# Fitting a helical minibinder to a Marinomonas DUF2059 protein

The surface covered by this binder was mostly helical, with a hydrophobic patch of leucine, methionine and aromatic side chains bordered by polar and charged residues. It belonged to a DUF2059 domain-containing protein from Marinomonas.

Target sequence: MKTKKHLMLVLSLFLSPELFSANPSINELNSCLALVDFVDTTLDNFSDHYTVDDMAIVHGGLSAYKNYLKNDVITPKLLSMYGGNEMQAKLMQKLFDRQRATFFEHLSERYSEKKLFTEYAAAINDCTANTRIRPEVAKPLNTALDKMIIMARQIQ

Starting minibinder, 86 residues: MSREEWRRRLNHPTDEEVRDYILAFRLFLEKVEAGKVEAPEELVERVKNAIDAAKYYLENGKEGAEELVAELNILLYDIFDAEEAA

Structure prediction before any mutation:
Amino acid sequence: MKTKKHLMLVLSLFLSPELFSANPSINELNSCLALVDFVDTTLDNFSDHYTVDDMAIVHGGLSAYKNYLKNDVITPKLLSMYGGNEMQAKLMQKLFDRQRATFFEHLSERYSEKKLFTEYAAAINDCTANTRIRPEVAKPLNTALDKMIIMARQIQ
Amino acid sequence: MSREEWRRRLNHPTDEEVRDYILAFRLFLEKVEAGKVEAPEELVERVKNAIDAAKYYLENGKEGAEELVAELNILLYDIFDAEEAA
Repeated sequence: MKTKKHLMLVLSLFLSPELFSANPSINELNSCLALVDFVDTTLDNFSDHYTVDDMAIVHGGLSAYKNYLKNDVITPKLLSMYGGNEMQAKLMQKLFDRQRATFFEHLSERYSEKKLFTEYAAAINDCTANTRIRPEVAKPLNTALDKMIIMARQIQ
Repeated sequence: MSREEWRRRLNHPTDEEVRDYILAFRLFLEKVEAGKVEAPEELVERVKNAIDAAKYYLENGKEGAEELVAELNILLYDIFDAEEAA
């Protein structure tokens, strides 16, 4: 079915570094935002397994990257494309938000604690490939991803 | 809201949501017709067919919602990419 083929293609794009070239597509960016938002939100389901300090480090870095994607990348692209037509800009934002929710639901159907801290964290790291992210975002994000690797070892 | 209810909501769009897709696609086709956006003939044909399918869905019992939404979402990215390249 086209739906399954599209979703598999989108996931495949996140797992391949060459798909995040110097100018990632809106599909890649929107999917990365959904991914980081899902992981940041869903970590709390496992908060009793980890220290408050570790959770704060991970949330801080993931939240910084989430805000970067939303406020510094995607919203400016929409305004650049449609800002001369407020009605069209709002329409496109609404439809992209709906698509993000669809991918979020796909992730929520398939996750486990192990996947959250391994596969999904690796996919977030892949989203950063070939993009120049300013240090104020990159440093807390890299710290968060490093912490998630350590936390993943505790799942054994 | 349960996870099943949330999923149902995403896969069975409201009439307003379907009309939003139709409007977005019509605005794209207007730009192509005006020569403001260059798009492959295949994309233009798929967008026209999606508008017709969306209208049929609204008028005829709303069957096949998941298949319709999947196509509308794919095309939404494709029209953005076509407009961005312009």

The binder's first helix lay near target E105 and E109, its second ran along target L91, K94, L95 and R98, and its fourth covered target I26, M81, Y82 and F96. Each step below was compared with the best design so far, called the template. All structures and binding effects were computed, and none has been checked by experiment.

## Step 1: Y21→F and Y77→T

Swapping Y21→F and Y77→T together produced a large predicted gain. On binder helix 2, position 21 shed its hydroxyl and kept its ring against target L95. On helix 4, Y77 had spread across target I26, N27, N30, F96 and Q99, hydrogen bonding to N30 and Q99. The smaller threonine retained just the N27 contact and the Q99 bond.

Elsewhere, binder R3 reached target S108, and binder L27 left target M87. Phenylalanine may have suited its nonpolar neighbor, and threonine may have eased crowding, but neither swap was tested alone. Both entered the template.

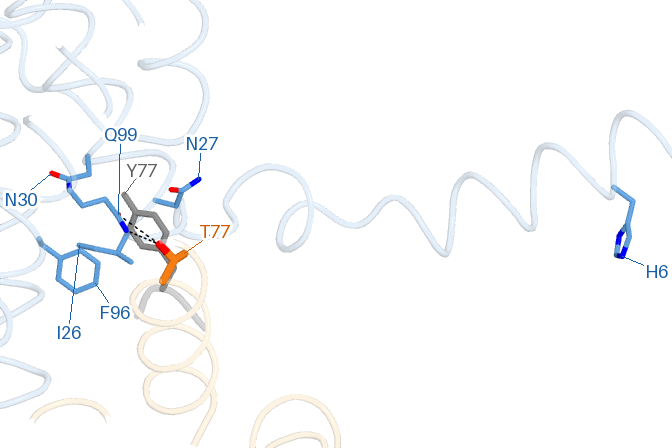
Y77→T near target I26, N27, N30, F96 and Q99, with the old side chain gray, the new one orange and target residues blue. Only one of the repeated predictions is pictured each time, with dashes for its possible hydrogen bonds; the text counts only contacts that most of the models share.

## Step 2: D78→F

With D78→F, predicted affinity fell sharply. This helix 4 aspartate had no consistent contact with the target, and the phenylalanine variant could not be placed reliably, so contacts did not explain the loss. The template kept D78.

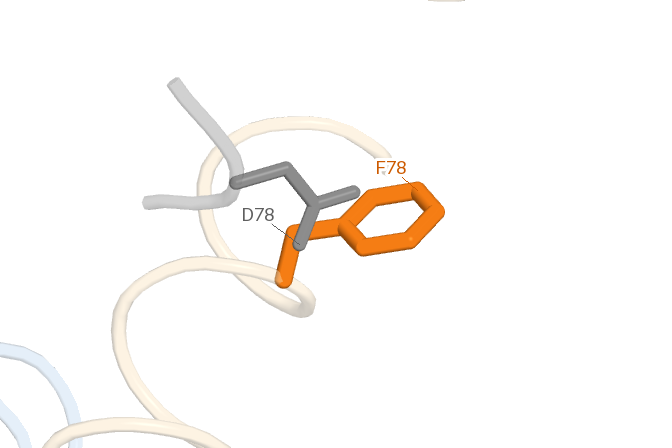
D78→F, with the variant overlaid on the template's pose.

## Step 3: E17→R

E17→R came out far behind in the prediction and was dropped. On binder helix 2, E17 had rested against target R98 and formed a salt bridge with it. Arginine found no lasting partner, and the binder adopted a different pose, plausibly because an attraction had turned into a repulsion.

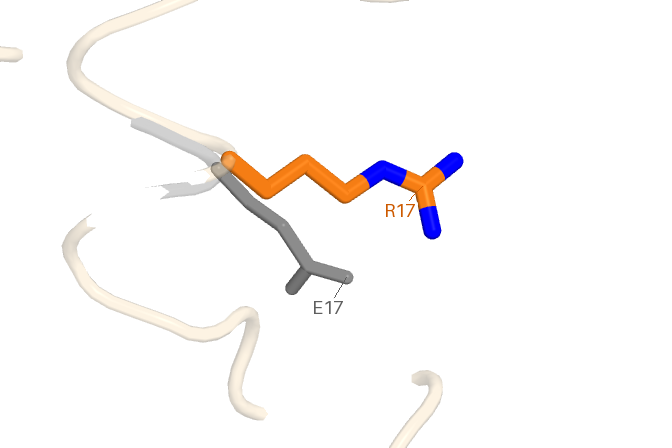
E17→R, with the template overlaid on the variant's pose.

## Step 4: N73→T and L76→W

The helix 4 pair N73→T and L76→W was predicted to impair binding severely. Binder N73 had made a backbone hydrogen bond to target Q99, whereas threonine only grazed target T102. Tryptophan kept the leucine's contacts with target M92, L95 and F96 and added Q99.

Nearby, target N27 lost its contact with binder T77 and gained a hydrogen bond from binder D81. The bulky ring may have nudged the helix, or the missing Q99 bond may have mattered more. Neither swap was kept.

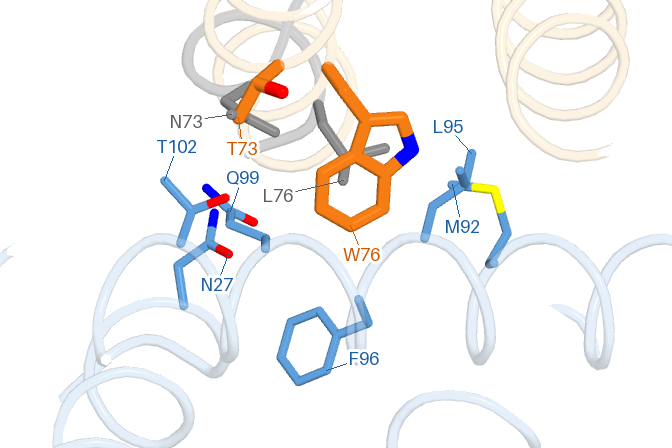
N73→T and L76→W among target M92, L95, F96, Q99 and T102.

## Step 5: L76→I

L76→I was predicted to improve binding. Leucine had touched target M92, L95 and F96, while isoleucine sat against L95 and Q99. Binder F80 picked up target M92 and gave up target K77 and L78, and binder T77 and D81 both gained hydrogen bonds to target N27.

Isoleucine is the same size as leucine but branches closer to the backbone, a shape that may have seated helix 4 more comfortably. I76 joined F21 and T77 in the template.

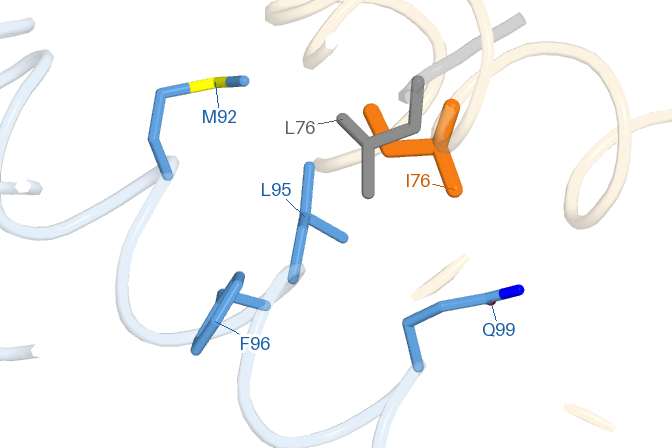
L76→I beside target M92, L95, F96 and Q99.

## Step 6: E17→A

Predicted binding was much weaker with E17→A, so the glutamate stayed. Alanine could not form the salt bridge to target R98, and the pose changed again. Because alanine is uncharged, this suggested that losing the glutamate was costly even without the repulsion suspected in step 3.

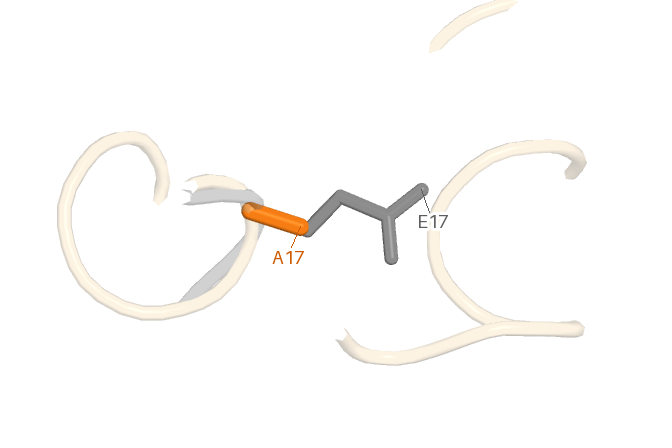
E17→A, with the template superimposed on the variant's pose.

## Step 7: R3→A and E84→V

Combining R3→A with E84→V brought a large predicted loss. On helix 1, R3 had touched target S108, while alanine only brushed target E105. Near the end of helix 4, E84 had contacted target S25, I26, K77 and M81, with a salt bridge to K77 and a hydrogen bond to the I26 backbone.

Valine, whose side chain can make neither bond, held on to M81 alone. The hydrogen bonds from binder T77 and D81 to target N27 also disappeared. Losing this polar network seemed the likelier cause, though the swaps were not separated. Both were discarded.

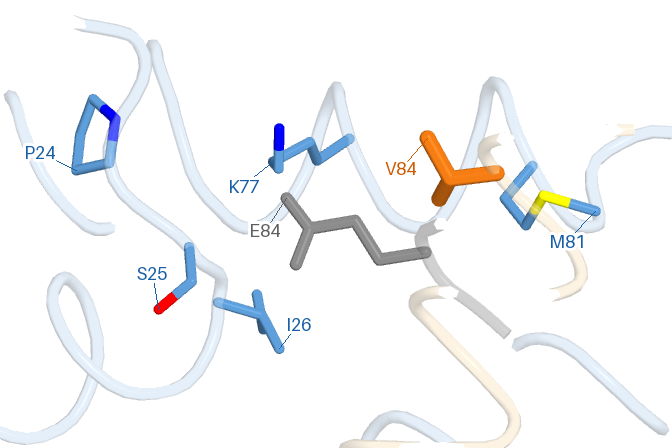
E84→V beside target P24, S25, I26, K77 and M81.

## Step 8: E42→D

E42→D left predicted affinity essentially unchanged. Neither side chain at this helix 3 position engaged the target, and shortening it while preserving the charge apparently mattered little. The template retained E42.

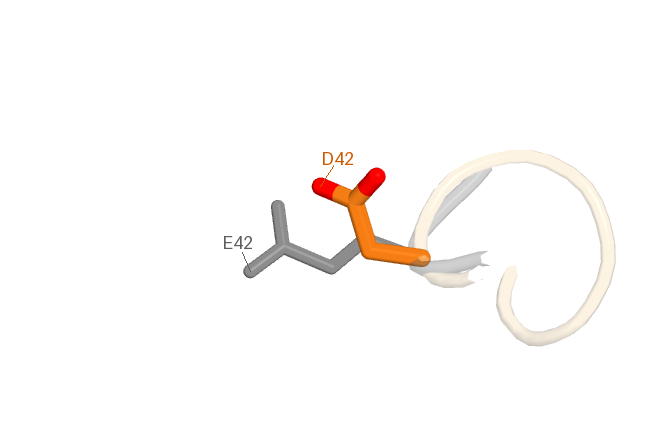
E42→D, with no target residue near enough to draw.

## Step 9: I74→V

Predicted affinity dropped steeply with I74→V, which was set aside. Binder I74, on helix 4, had no persistent target contact, yet removing one methyl group left the complex without a dependable pose. The isoleucine may have supported the binder's own fold, but the interface contacts offered no explanation.

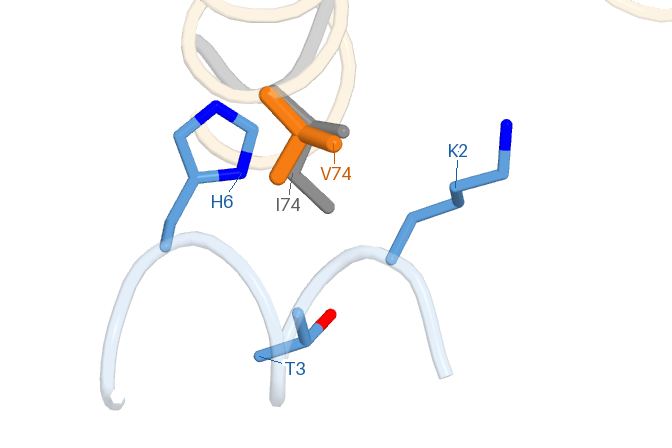
I74→V overlaid on the template's pose, near target K2, T3 and H6.

## Step 10: T77→Y and E84→Y

The variant carrying T77→Y and E84→Y finished far behind the template in the prediction. The restored Y77 touched target I26, N27, N30, F96, Q99 and F103, but lacked threonine's hydrogen bonds to N27 and Q99. Binder Y84 lay against target K77 and M81 without the glutamate's salt bridge or its bond to the target I26 backbone.

Binder D81 also lost its bond to target N27. Broader aromatic contact apparently did not make up for these polar links, although neither tyrosine could be blamed individually. The template stood.

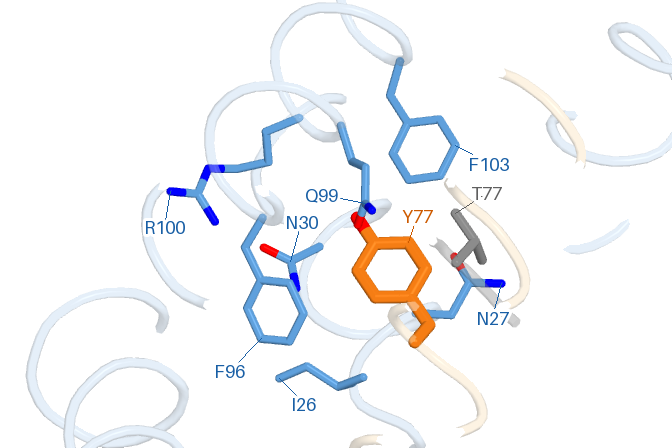
T77→Y among target I26, N27, N30, F96, Q99 and F103.

## Step 11: F80→M and D81→L

F80→M with D81→L greatly weakened predicted binding. On helix 4, the F80 ring had nestled among target I26, Y82, M92 and F96, and methionine exchanged the Y82 contact for target M81. Binder D81 had hydrogen bonded to target N27, whereas leucine merely skimmed target S25 and N27.

A flexible chain may have filled the hydrophobic patch less well than a flat ring, and the lost bond may have contributed. Neither swap was carried forward.

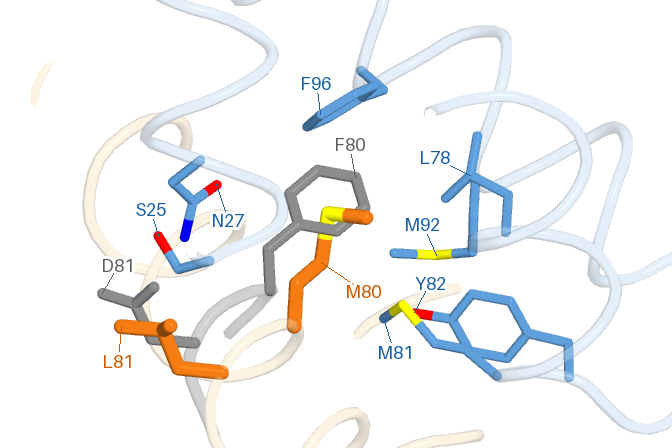
F80→M and D81→L near target S25, N27, M81, Y82, M92 and F96.

## Step 12: D78→E

D78→E led to a heavy predicted loss and was rejected. Glutamate preserved the charge and added only a methylene group at a position with no regular target partner, yet the binder's placement became uncertain. Negative charge alone did not seem sufficient here.

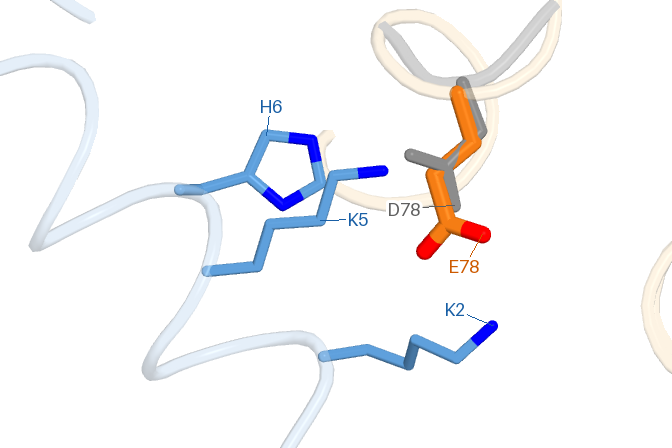
D78→E overlaid on the template's pose, near target K2, K5 and H6.

## Step 13: D78→Q

D78→Q was predicted to impair binding greatly, and the aspartate remained. Once more, no trustworthy pose emerged. Aromatic, acidic and neutral polar replacements had now fared alike, hinting that the short aspartate had a structural role that target contacts did not reveal.

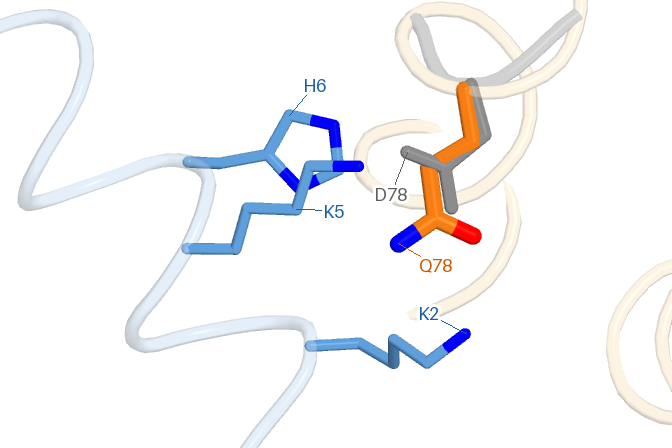
D78→Q superimposed on the template's pose, beside target K2, K5 and H6.

## Step 14: L10→T

L10→T came out about level in the prediction. On helix 1, threonine preserved the leucine's backbone hydrogen bond to target R98 and its contact with target A101, losing only target E105. A backbone bond need not depend on a particular side chain, which may explain the tolerance. The template kept L10.

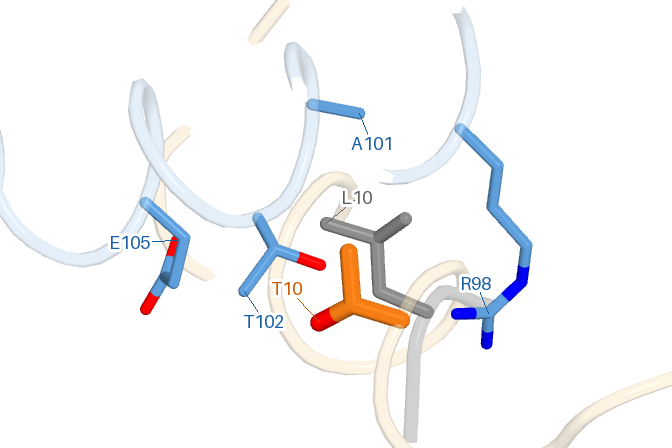
L10→T beside target R98, A101, T102 and E105.

## Step 15: I76→R and I79→V

Predicted affinity fell a long way with I76→R and I79→V. Arginine maintained the isoleucine's contacts with target L95 and Q99 and added a hydrogen bond to the L95 backbone. Also on helix 4, valine lost the faint contact that I79 had made with target M92.

Binder K31 lost its hydrogen bond to target Q88, and binder F80 parted from target Y82. Placing a charge against a hydrophobic patch may have cost more than the new bond returned, though the valine could also have played a part. Both swaps were dropped.

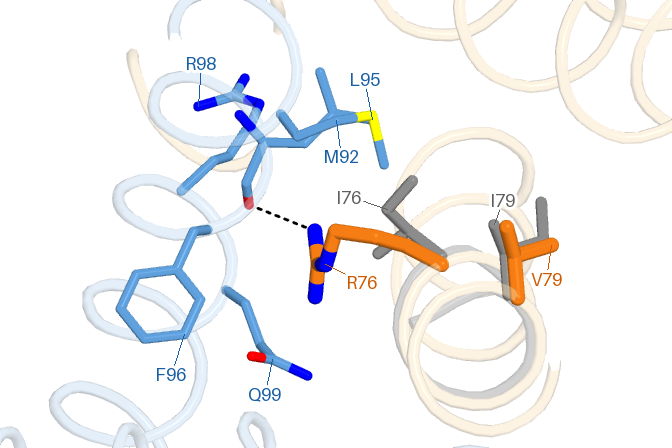
I76→R and I79→V near target M92, L95, F96, R98 and Q99.

## Step 16: I74→E

I74→E made predicted binding far weaker, and the template was unchanged. There was no stable target contact to lose, and the variant had no well-defined pose. Together with the valine result, this suggested a need for isoleucine's full nonpolar bulk, perhaps within the binder itself.

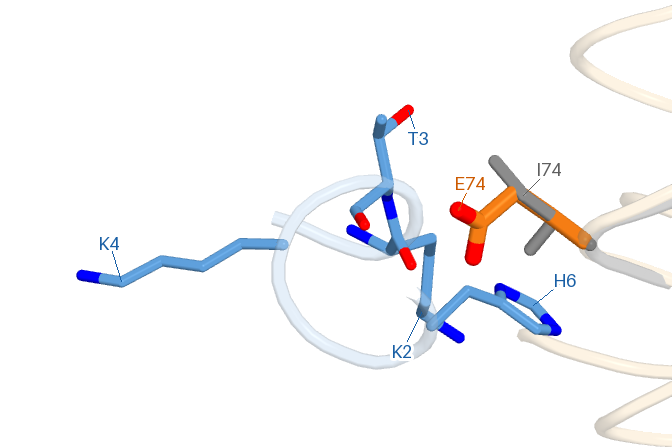
I74→E overlaid on the template's pose, near target K2, T3, K4 and H6.

## Step 17: E17→K

E17→K gave a large predicted loss and was not adopted. The salt bridge to target R98 vanished, lysine made no lasting contact in its place, and the binder sat differently. Arginine, alanine and lysine all lacked the carboxylate, the simplest explanation for their shared outcome.

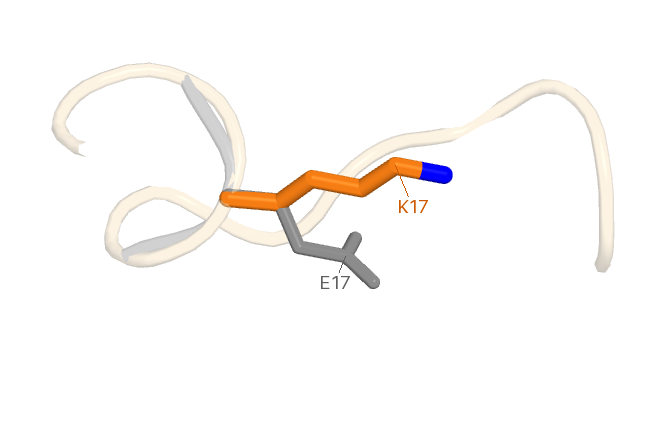
E17→K, with the template laid over the variant's pose.

## The final template: Y21→F, L76→I and Y77→T

The best design overall was the one from step 5, carrying Y21→F, L76→I and Y77→T. It came out far ahead of the start in the prediction, with a confidently modeled interface.

Final sequence: MSREEWRRRLNHPTDEEVRDFILAFRLFLEKVEAGKVEAPEELVERVKNAIDAAKYYLENGKEGAEELVAELNILITDIFDAEEAA

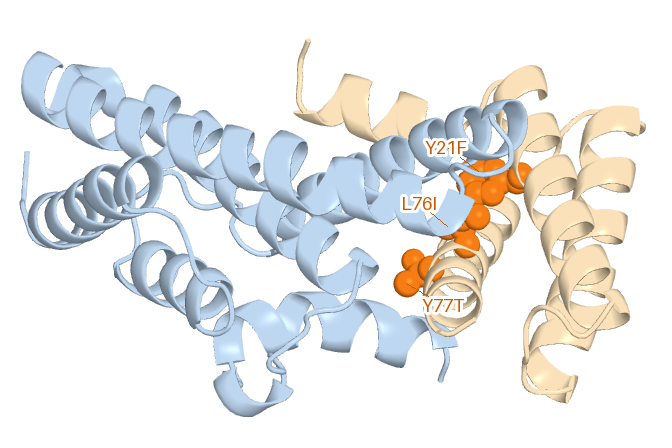
The whole complex, with the target pale blue, the binder pale orange and the side chains from Y21→F, L76→I and Y77→T as orange spheres.

## What this target wanted from a binder

The predictions favored a closely fitting hydrophobic center. Binder F21 and I76 met target L95, binder L23 and A24 covered target L91, and the binder's F80 ring sat among target I26, Y82, M92 and F96. Isoleucine's advantage over leucine at 76 was seen in isolation, while support for F21, F80 and a small polar residue at 77 came from paired swaps.

Around that center, they favored acids facing the target's basic residues. The clearest case was binder E17 with target R98, followed by binder E84 with target K77. Binder D20 also paired with target K94, and binder R7 offered the opposite charge to target E105 and E109, though neither was varied. Binder N73, T77 and D81 supplied hydrogen bonds to target Q99 or N27.

The predictions disfavored removing the acid at binder position 17, as well as paired swaps that put tryptophan or arginine at 76 or traded polar bonds for hydrophobic contact along helix 4. Binder positions 10 and 42 tolerated the swaps tried, but I74 and D78 were best left alone, even though neither made consistent contact with the target.